# Design review: a minibinder against ribosome hibernation promoting factor

The starting design is a helical minibinder of 67 residues that lays its third and fourth helices against ribosome hibernation promoting factor from Verrucomicrobiota. Nothing here is measured; every structure and outcome is a computed prediction.

Target sequence: MKLILSTHNVTLTKAIEDHILSRIDKLEHFDRFAINARVTLEHDHTKVTERAFSCSIRLAVPGPDLFAEDSESDLYAAIDVVSKKIEQQIRKRHNKYKARKHTEASSSKRKRQEAGI

Starting design: SEEERFRMYSRLLKALIDAGDDKGLAKIVDSMDFEFLKGFTLYLSELGTADARIVFENIMIYIADNN

Predicted complex (target, then binder):
Amino acid sequence: MKLILSTHNVTLTKAIEDHILSRIDKLEHFDRFAINARVTLEHDHTKVTERAFSCSIRLAVPGPDLFAEDSESDLYAAIDVVSKKIEQQIRKRHNKYKARKHTEASSSKRKRQEAGI
Amino acid sequence: SEEERFRMYSRLLKALIDAGDDKGLAKIVDSMDFEFLKGFTLYLSELGTADARIVFENIMIYIADNN
């Protein structure tokens, strides 16, 4: 999966980059079809301390993109919260497909087998 | 070409889906290497036709059931 990283008023350190790469690798583990991740990090001094650091992730997958954003008092916390939000969306989409398989695939399978006799 | 192969597999899988041939669908999908399958699912998702959407969704359902 390709990483596209943008920063606004954030000094990109090796530690920050390694943290993002670790989270992106985890997301790729949950969705092997992921194409790229666009990550934006921002520090906004005009915001209250509790929301001064923000992260957004747009994950390109086959079908609609997955998107999440969050603001925290700490940049690593913002990255972790957004990564978890994307992971939750991956699981939700996966569970939606499994639910359709359980109900409609069974019914469709029986109809198709009868028709193909 | 790769695009010609994508068109061929799309027609084949659509026919199997219409026939209710779940085993045939599974066999074809399982025979694809992962990089080809990844490119194929992207191709289907971007094509915008009703048939491509049907094939795409049935592949994704199969993958979810087996992963």

Binder helix 3 meets target Arg32 through Ile35 and the loop residue Pro62. Helix 4 also touches target Phe33 and Pro62, and reaches a target helix bearing Tyr97, Arg100 and Lys101. All changes below are to the binder.

## 1. Asp18Asn, Leu37Val and Lys38Arg

Binder Leu37 and Lys38 rest against target Phe33, and Lys38 hydrogen-bonds to the target backbone at Ala34; Asp18 has no stable target contact. With these changes, the binder is predicted to grip the target far worse. No reliable pose emerges to separate their effects, and the starting sequence remains the working design.

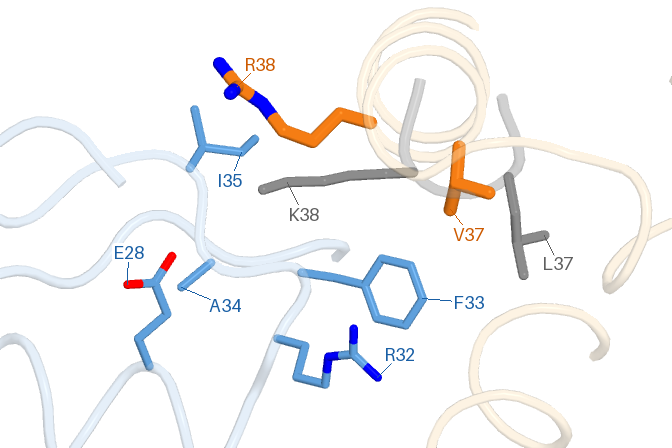
Lys38Arg and Leu37Val near target Phe33 and Ala34, with old side chains gray, new ones orange and target residues blue. Here and below, any dashes link polar atoms that lie close in one sampled model; the text goes by what most predictions agree on, which may be fewer bonds.

## 2. Leu42Phe

Leu42, on binder helix 3, touches target Ile35. In the Leu42Phe variant, predicted recognition of the target is about the same. The ring keeps that contact and adds target Ala60, Val61 and Pro62, but the wider reach brings no evident gain and is not kept.

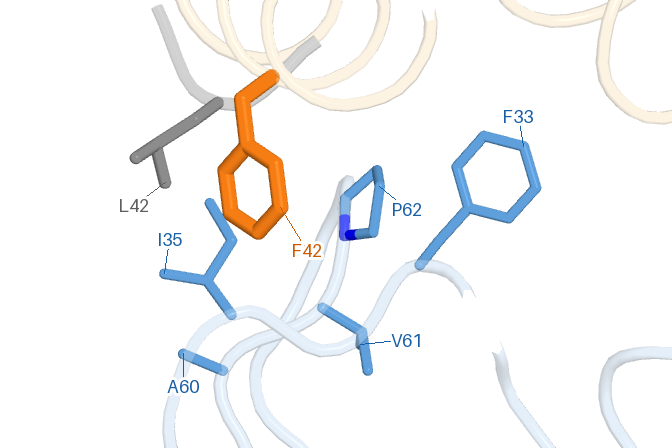
Leu42Phe beside target Ile35, Ala60, Val61 and Pro62.

## 3. Phe34Asn, Arg53Glu and Tyr62Phe

Binder Phe34, on helix 3, lies against target Arg32 and Phe33, while Arg53 and Tyr62 on helix 4 make no lasting target contact. Together the changes greatly improve predicted binding, and this becomes the working design.

Asn34 hydrogen-bonds to the backbone of target Arg32 and still meets Phe33, which binder Phe62 grazes. The pose shifts: binder Leu37 gains target Pro62, Leu42 leaves target Ile35, and Lys38 moves its hydrogen bond from the target backbone at Ala34 to Val61. Removing the ring at 34 may let helix 3 settle differently, though this step alone cannot assign credit.

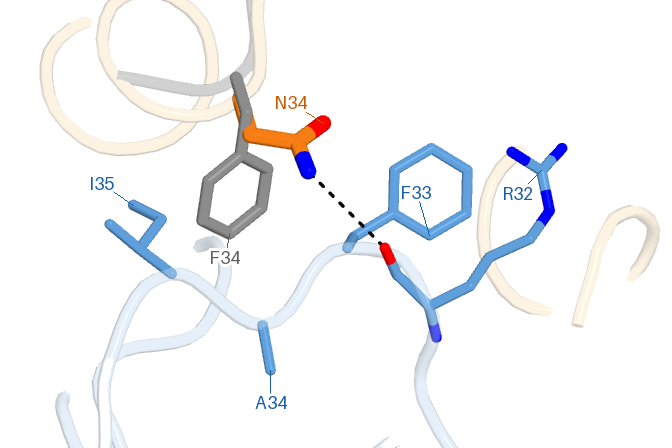
Phe34Asn near target Arg32 and Phe33, with the old binder laid onto the new pose.

## 4. Asn34Phe

This step restores the ring alone, replacing the asparagine that bonds to target Arg32 and touches Phe33. Asn34Phe is expected to weaken binding greatly. The variant has no dependable pose, and Asn34 stays. The reversal suggests that position 34 matters to the previous gain.

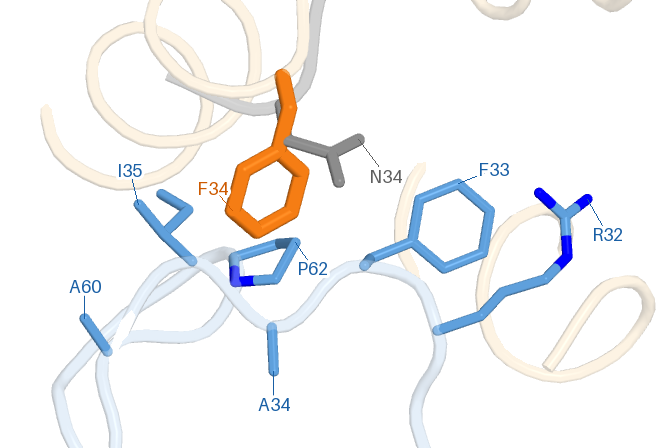
Asn34Phe laid onto the earlier design's pose, near target Arg32, Phe33 and Ile35.

## 5. Lys38Asp and Asn67Tyr

Binder Lys38 touches target Ile35, hydrogen-bonds to the backbone of Val61 and Gly63, and forms a salt bridge with target Asp65. The binder's terminal Asn67 contacts target Arg32 and Phe33. With both replaced, the modelled grip is far worse, and neither change is kept. No pose is reliable; an acid facing target Asp65 plausibly turns attraction into repulsion, but Tyr67 may also contribute.

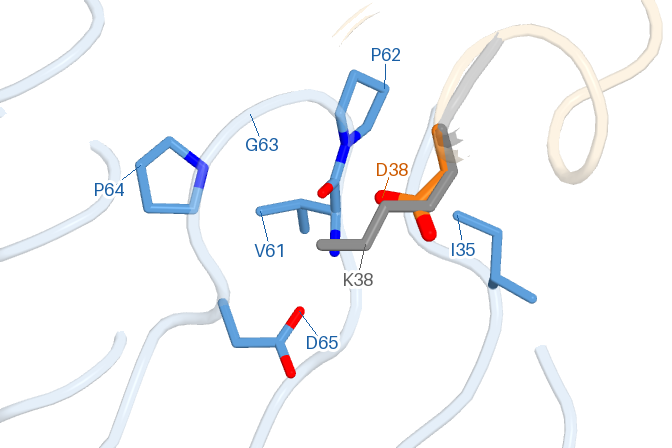
Lys38Asp near target Val61, Gly63 and Asp65.

## 6. Ala19Lys

Ala19, on binder helix 1, has no persistent contact with the target. In the Ala19Lys variant, predicted recognition is far poorer, so alanine stays. No convincing pose forms, and interface contacts do not explain the loss. A long, charged side chain might disturb the binder's own fold.

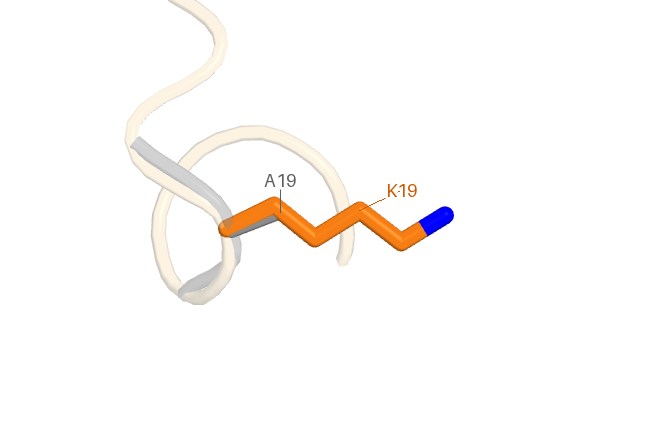
Ala19Lys laid onto the earlier design's pose, with no target residue close enough to draw.

## 7. Gly20Tyr, Met60Tyr and Ala64Ser

On binder helix 4, Met60 leans on target Arg93 and Tyr97, and Ala64 meets target His94. Gly20 sits in a binder loop without stable target contact. The trio sharply weakens predicted binding and is dropped. Without a trustworthy pose, crowding at the target helix and strain from losing a flexible glycine both remain possible.

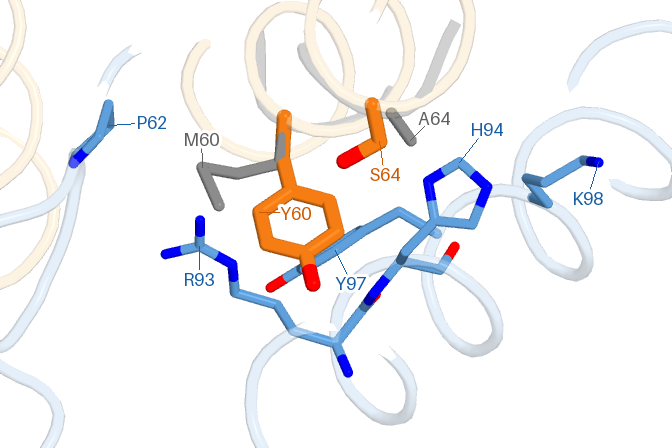
Met60Tyr and Ala64Ser laid onto the earlier design's pose, near target Arg93, His94 and Tyr97.

## 8. Asn34Trp, Met60Asp and Asp65Ser

Binder Asn34 bonds to target Arg32, Met60 touches target Arg93 and Tyr97, and binder Asp65 pairs with target Lys101. These changes are expected to weaken binding greatly and are not kept.

In a shifted pose, Trp34 moves to target Ile35 and Ala60 through Pro62, Asp60 retains only Tyr97, and Ser65 loses the salt bridge. Added bulk, lost hydrophobic packing and lost charge pairing could each contribute.

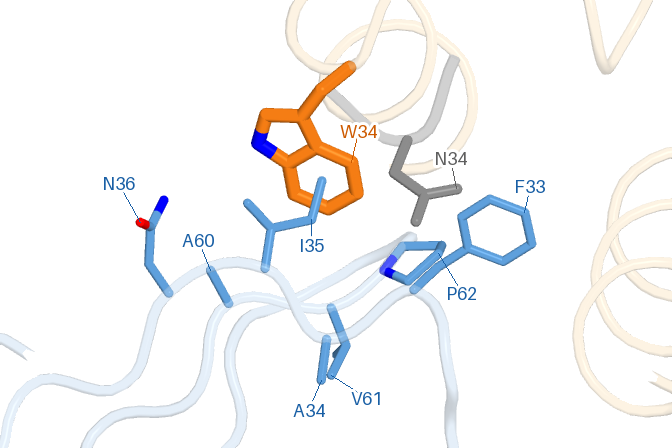
Asn34Trp beside target Ile35, Ala60, Val61 and Pro62.

## 9. Asn34Ile, Asn66Tyr and Asn67Asp

Each of these binder asparagines hydrogen-bonds with target Arg32 and touches Phe33. With them replaced, the predicted grip is about the same, and the working design stands.

Ile34 sits against target Phe33 and Ile35, Tyr66 meets Arg32 and Phe33, and Asp67 only brushes Arg32. The hydrogen bond at 34 thus seems dispensable in this combination; avoiding a large ring may matter more than polarity.

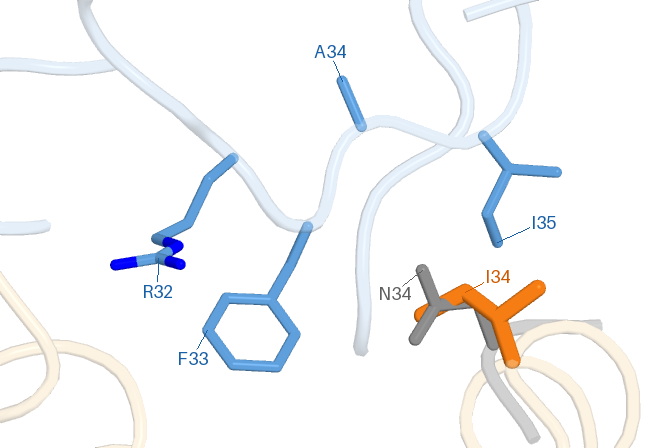
Asn34Ile beside target Phe33 and Ile35.

## 10. Leu42Asn and Leu47Glu

On binder helix 3, Leu42 now only skims target Gly63 and Pro64, and Leu47 has no regular target contact. In this variant, computed recognition is far better, and both changes enter the working design.

Asn42 grazes Gly63, and Glu47 stays off the interface. Elsewhere, binder Met60, Phe62 and Ala64 gain packing with target Gly63, Phe33 and Lys98 respectively, while binder Thr41 loses Pro62. The changed residues' own contacts do not explain the gain; polar side chains may suit these possibly exposed sites.

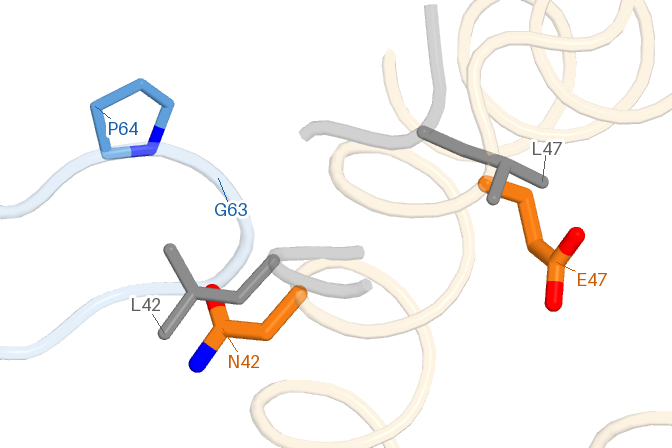
Leu42Asn and Leu47Glu with target Gly63 and Pro64.

## 11. Asn34Phe

In the updated working design, Asn34 hydrogen-bonds to the backbone of target Arg32 and Phe33. Asn34Phe greatly weakens predicted binding and is discarded. The ring touches both residues but makes neither bond. Given the tolerance of isoleucine in step 9, aromatic bulk is the likelier problem.

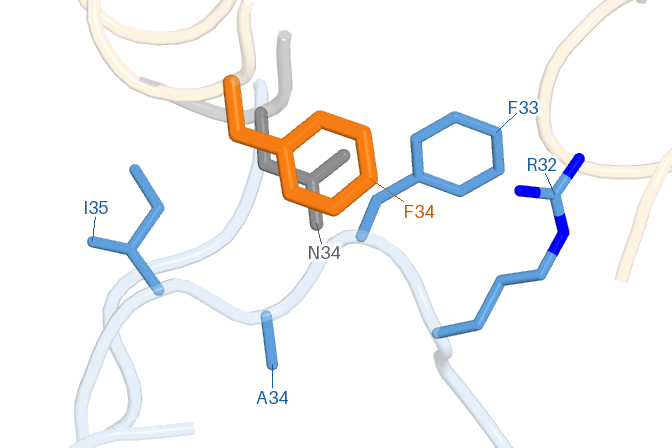
Asn34Phe beside target Arg32 and Phe33.

## 12. Glu57Asp, Ile61Tyr and Asp65Glu

Binder Glu57 and Asp65 form salt bridges with target Arg100 and Lys101 respectively, and Ile61 lies against target Tyr97 and Lys101. The changes are expected to leave binding about as it is, and are not carried forward.

Asp57 keeps its bridge but nears the like-charged target Glu104. Tyr61 meets target Lys98 and Lys101, Glu65 merely brushes Lys98, and binder Asn58 gains a hydrogen bond to Lys101. Gains and losses may cancel.

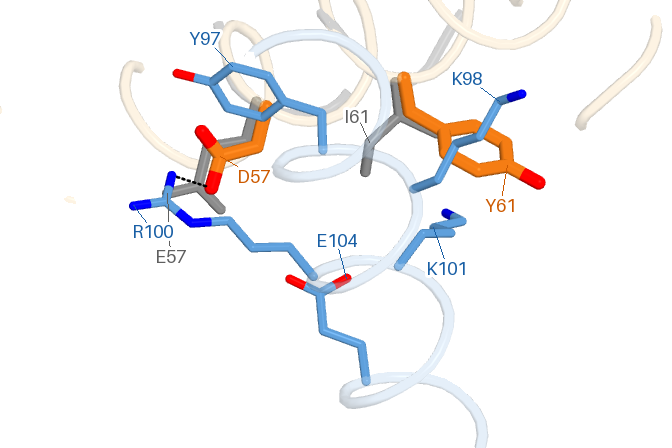
Ile61Tyr and Glu57Asp near target Lys98, Arg100, Lys101 and Glu104.

## 13. Ile61Val, Phe62Gly and Asn66Trp

Binder Ile61 touches target Tyr97 and Lys101, Phe62 and Asn66 touch target Phe33, and the Asn66 backbone bonds to target Arg32. With these changes, the modelled grip is far worse, and none is kept.

Val61 retains its partners, Gly62 loses contact, and Trp66 keeps Phe33 without the hydrogen bond. Glycine may also loosen helix 4, though its effect is not isolated.

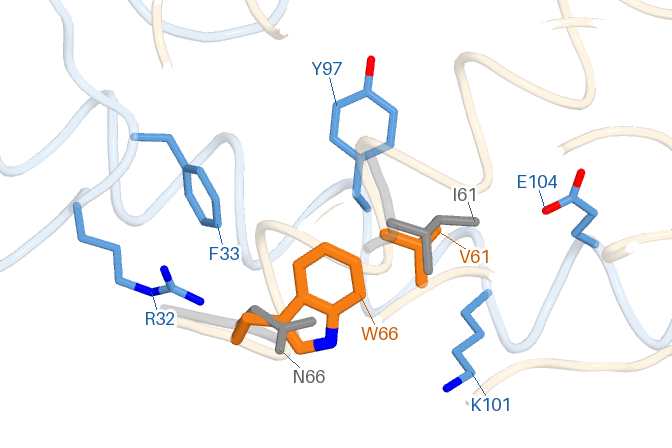
Ile61Val and Asn66Trp near target Phe33, Tyr97 and Lys101.

## 14. Ser45Met

Ser45, on binder helix 3, has no sustained target contact in the working design. In the Ser45Met variant, predicted recognition is better, and the change is adopted. Met45 reaches target Gly63 and Pro64, and binder Thr41 regains target Pro62, although Glu57 loses packing against target Arg100. The longer, flexible, nonpolar side chain probably covers loop surface that serine cannot reach.

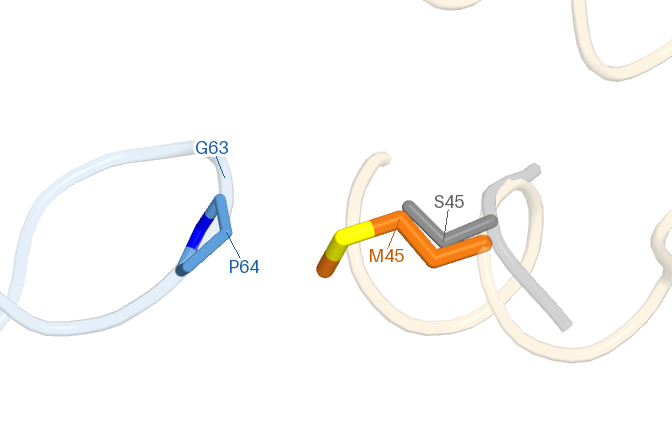
Ser45Met beside target Gly63 and Pro64.

## 15. Leu37Val, Ile61Val and Ala64Leu

Binder Leu37 spans target Phe33 and Pro62, Ile61 meets target Tyr97 and Lys101, and Ala64 rests on target His94 and Lys98. The changes greatly weaken computed binding and are dropped.

The pose shifts: Val37 loses Phe33, Val61 keeps its partners, and Leu64 meets target Arg93, His94 and Tyr97. Shorter reach at 37 or extra bulk at 64 may unseat the binder, whose Phe62 and Asn66 also leave Phe33.

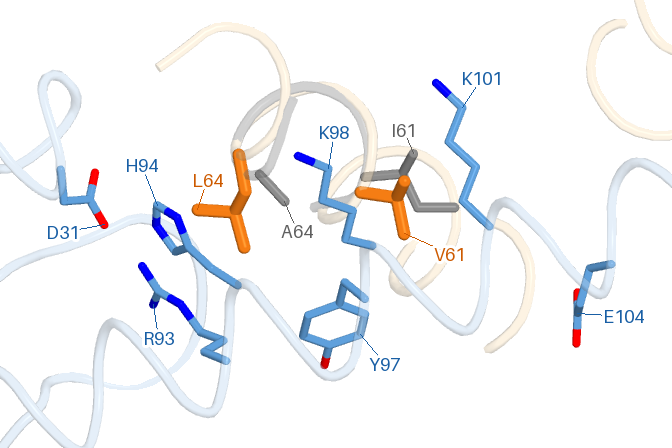
Ala64Leu and Ile61Val near target Arg93, His94, Tyr97 and Lys101.

## 16. Asn34Phe and Phe62Tyr

Binder Asn34 bonds to target Arg32 and touches Phe33 and Ile35, while binder Phe62 also meets Phe33. Restoring both starting residues is expected to weaken binding greatly, so the working design stands. Phe34 now lies against target Ile35 and Val61, and Tyr62 has no stable contact. This fits the earlier trouble with rings at 34, though Tyr62 may add to it.

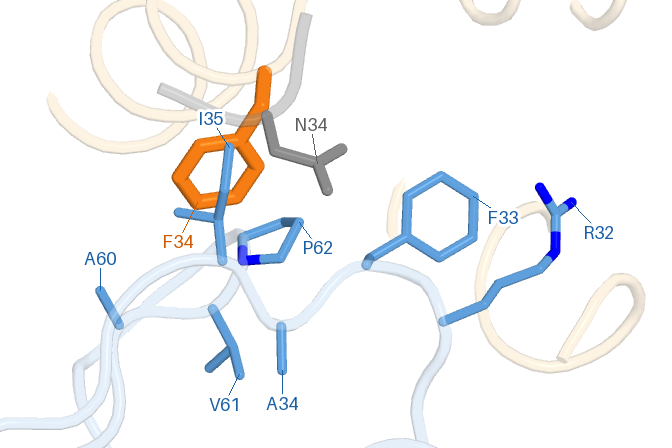
Asn34Phe near target Phe33, Ile35 and Val61.

## What the predictions favor

The best design comes from step 14 and is predicted to bind far better than the start. It carries Phe34Asn, Leu42Asn, Ser45Met, Leu47Glu, Arg53Glu and Tyr62Phe.

Final design: SEEERFRMYSRLLKALIDAGDDKGLAKIVDSMDNEFLKGFTNYLMEEGTADAEIVFENIMIFIADNN

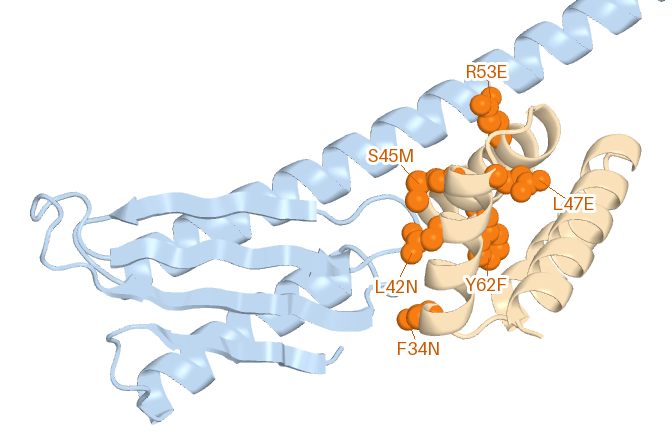
The final complex, with the target pale blue, the binder pale orange and side chains that differ from the start as orange spheres.

The predictions favor nonpolar cover for target Phe33 and the Pro62 to Pro64 loop, supplied by binder Leu37, Met45, Met60, Phe62 and Ile63. Polar anchors accompany it: binder Asn34 bonds to the target backbone at Arg32, and Lys38 engages target Val61, Gly63 and Asp65. Along the target helix, binder Met60 and Ile61 cover Tyr97, while acids at binder 57 and 65 pair with Arg100 and Lys101, an arrangement that tolerates some variation. Polar residues at binder 42 and 47 are favored as a pair.

The clearest things to avoid are a large aromatic ring at binder 34 and lysine at 19. Shortening 37 or 61, reversing the charge at 38, replacing Met60, putting glycine at 62 and enlarging 64 also look unfavorable, but that evidence comes only from combined changes.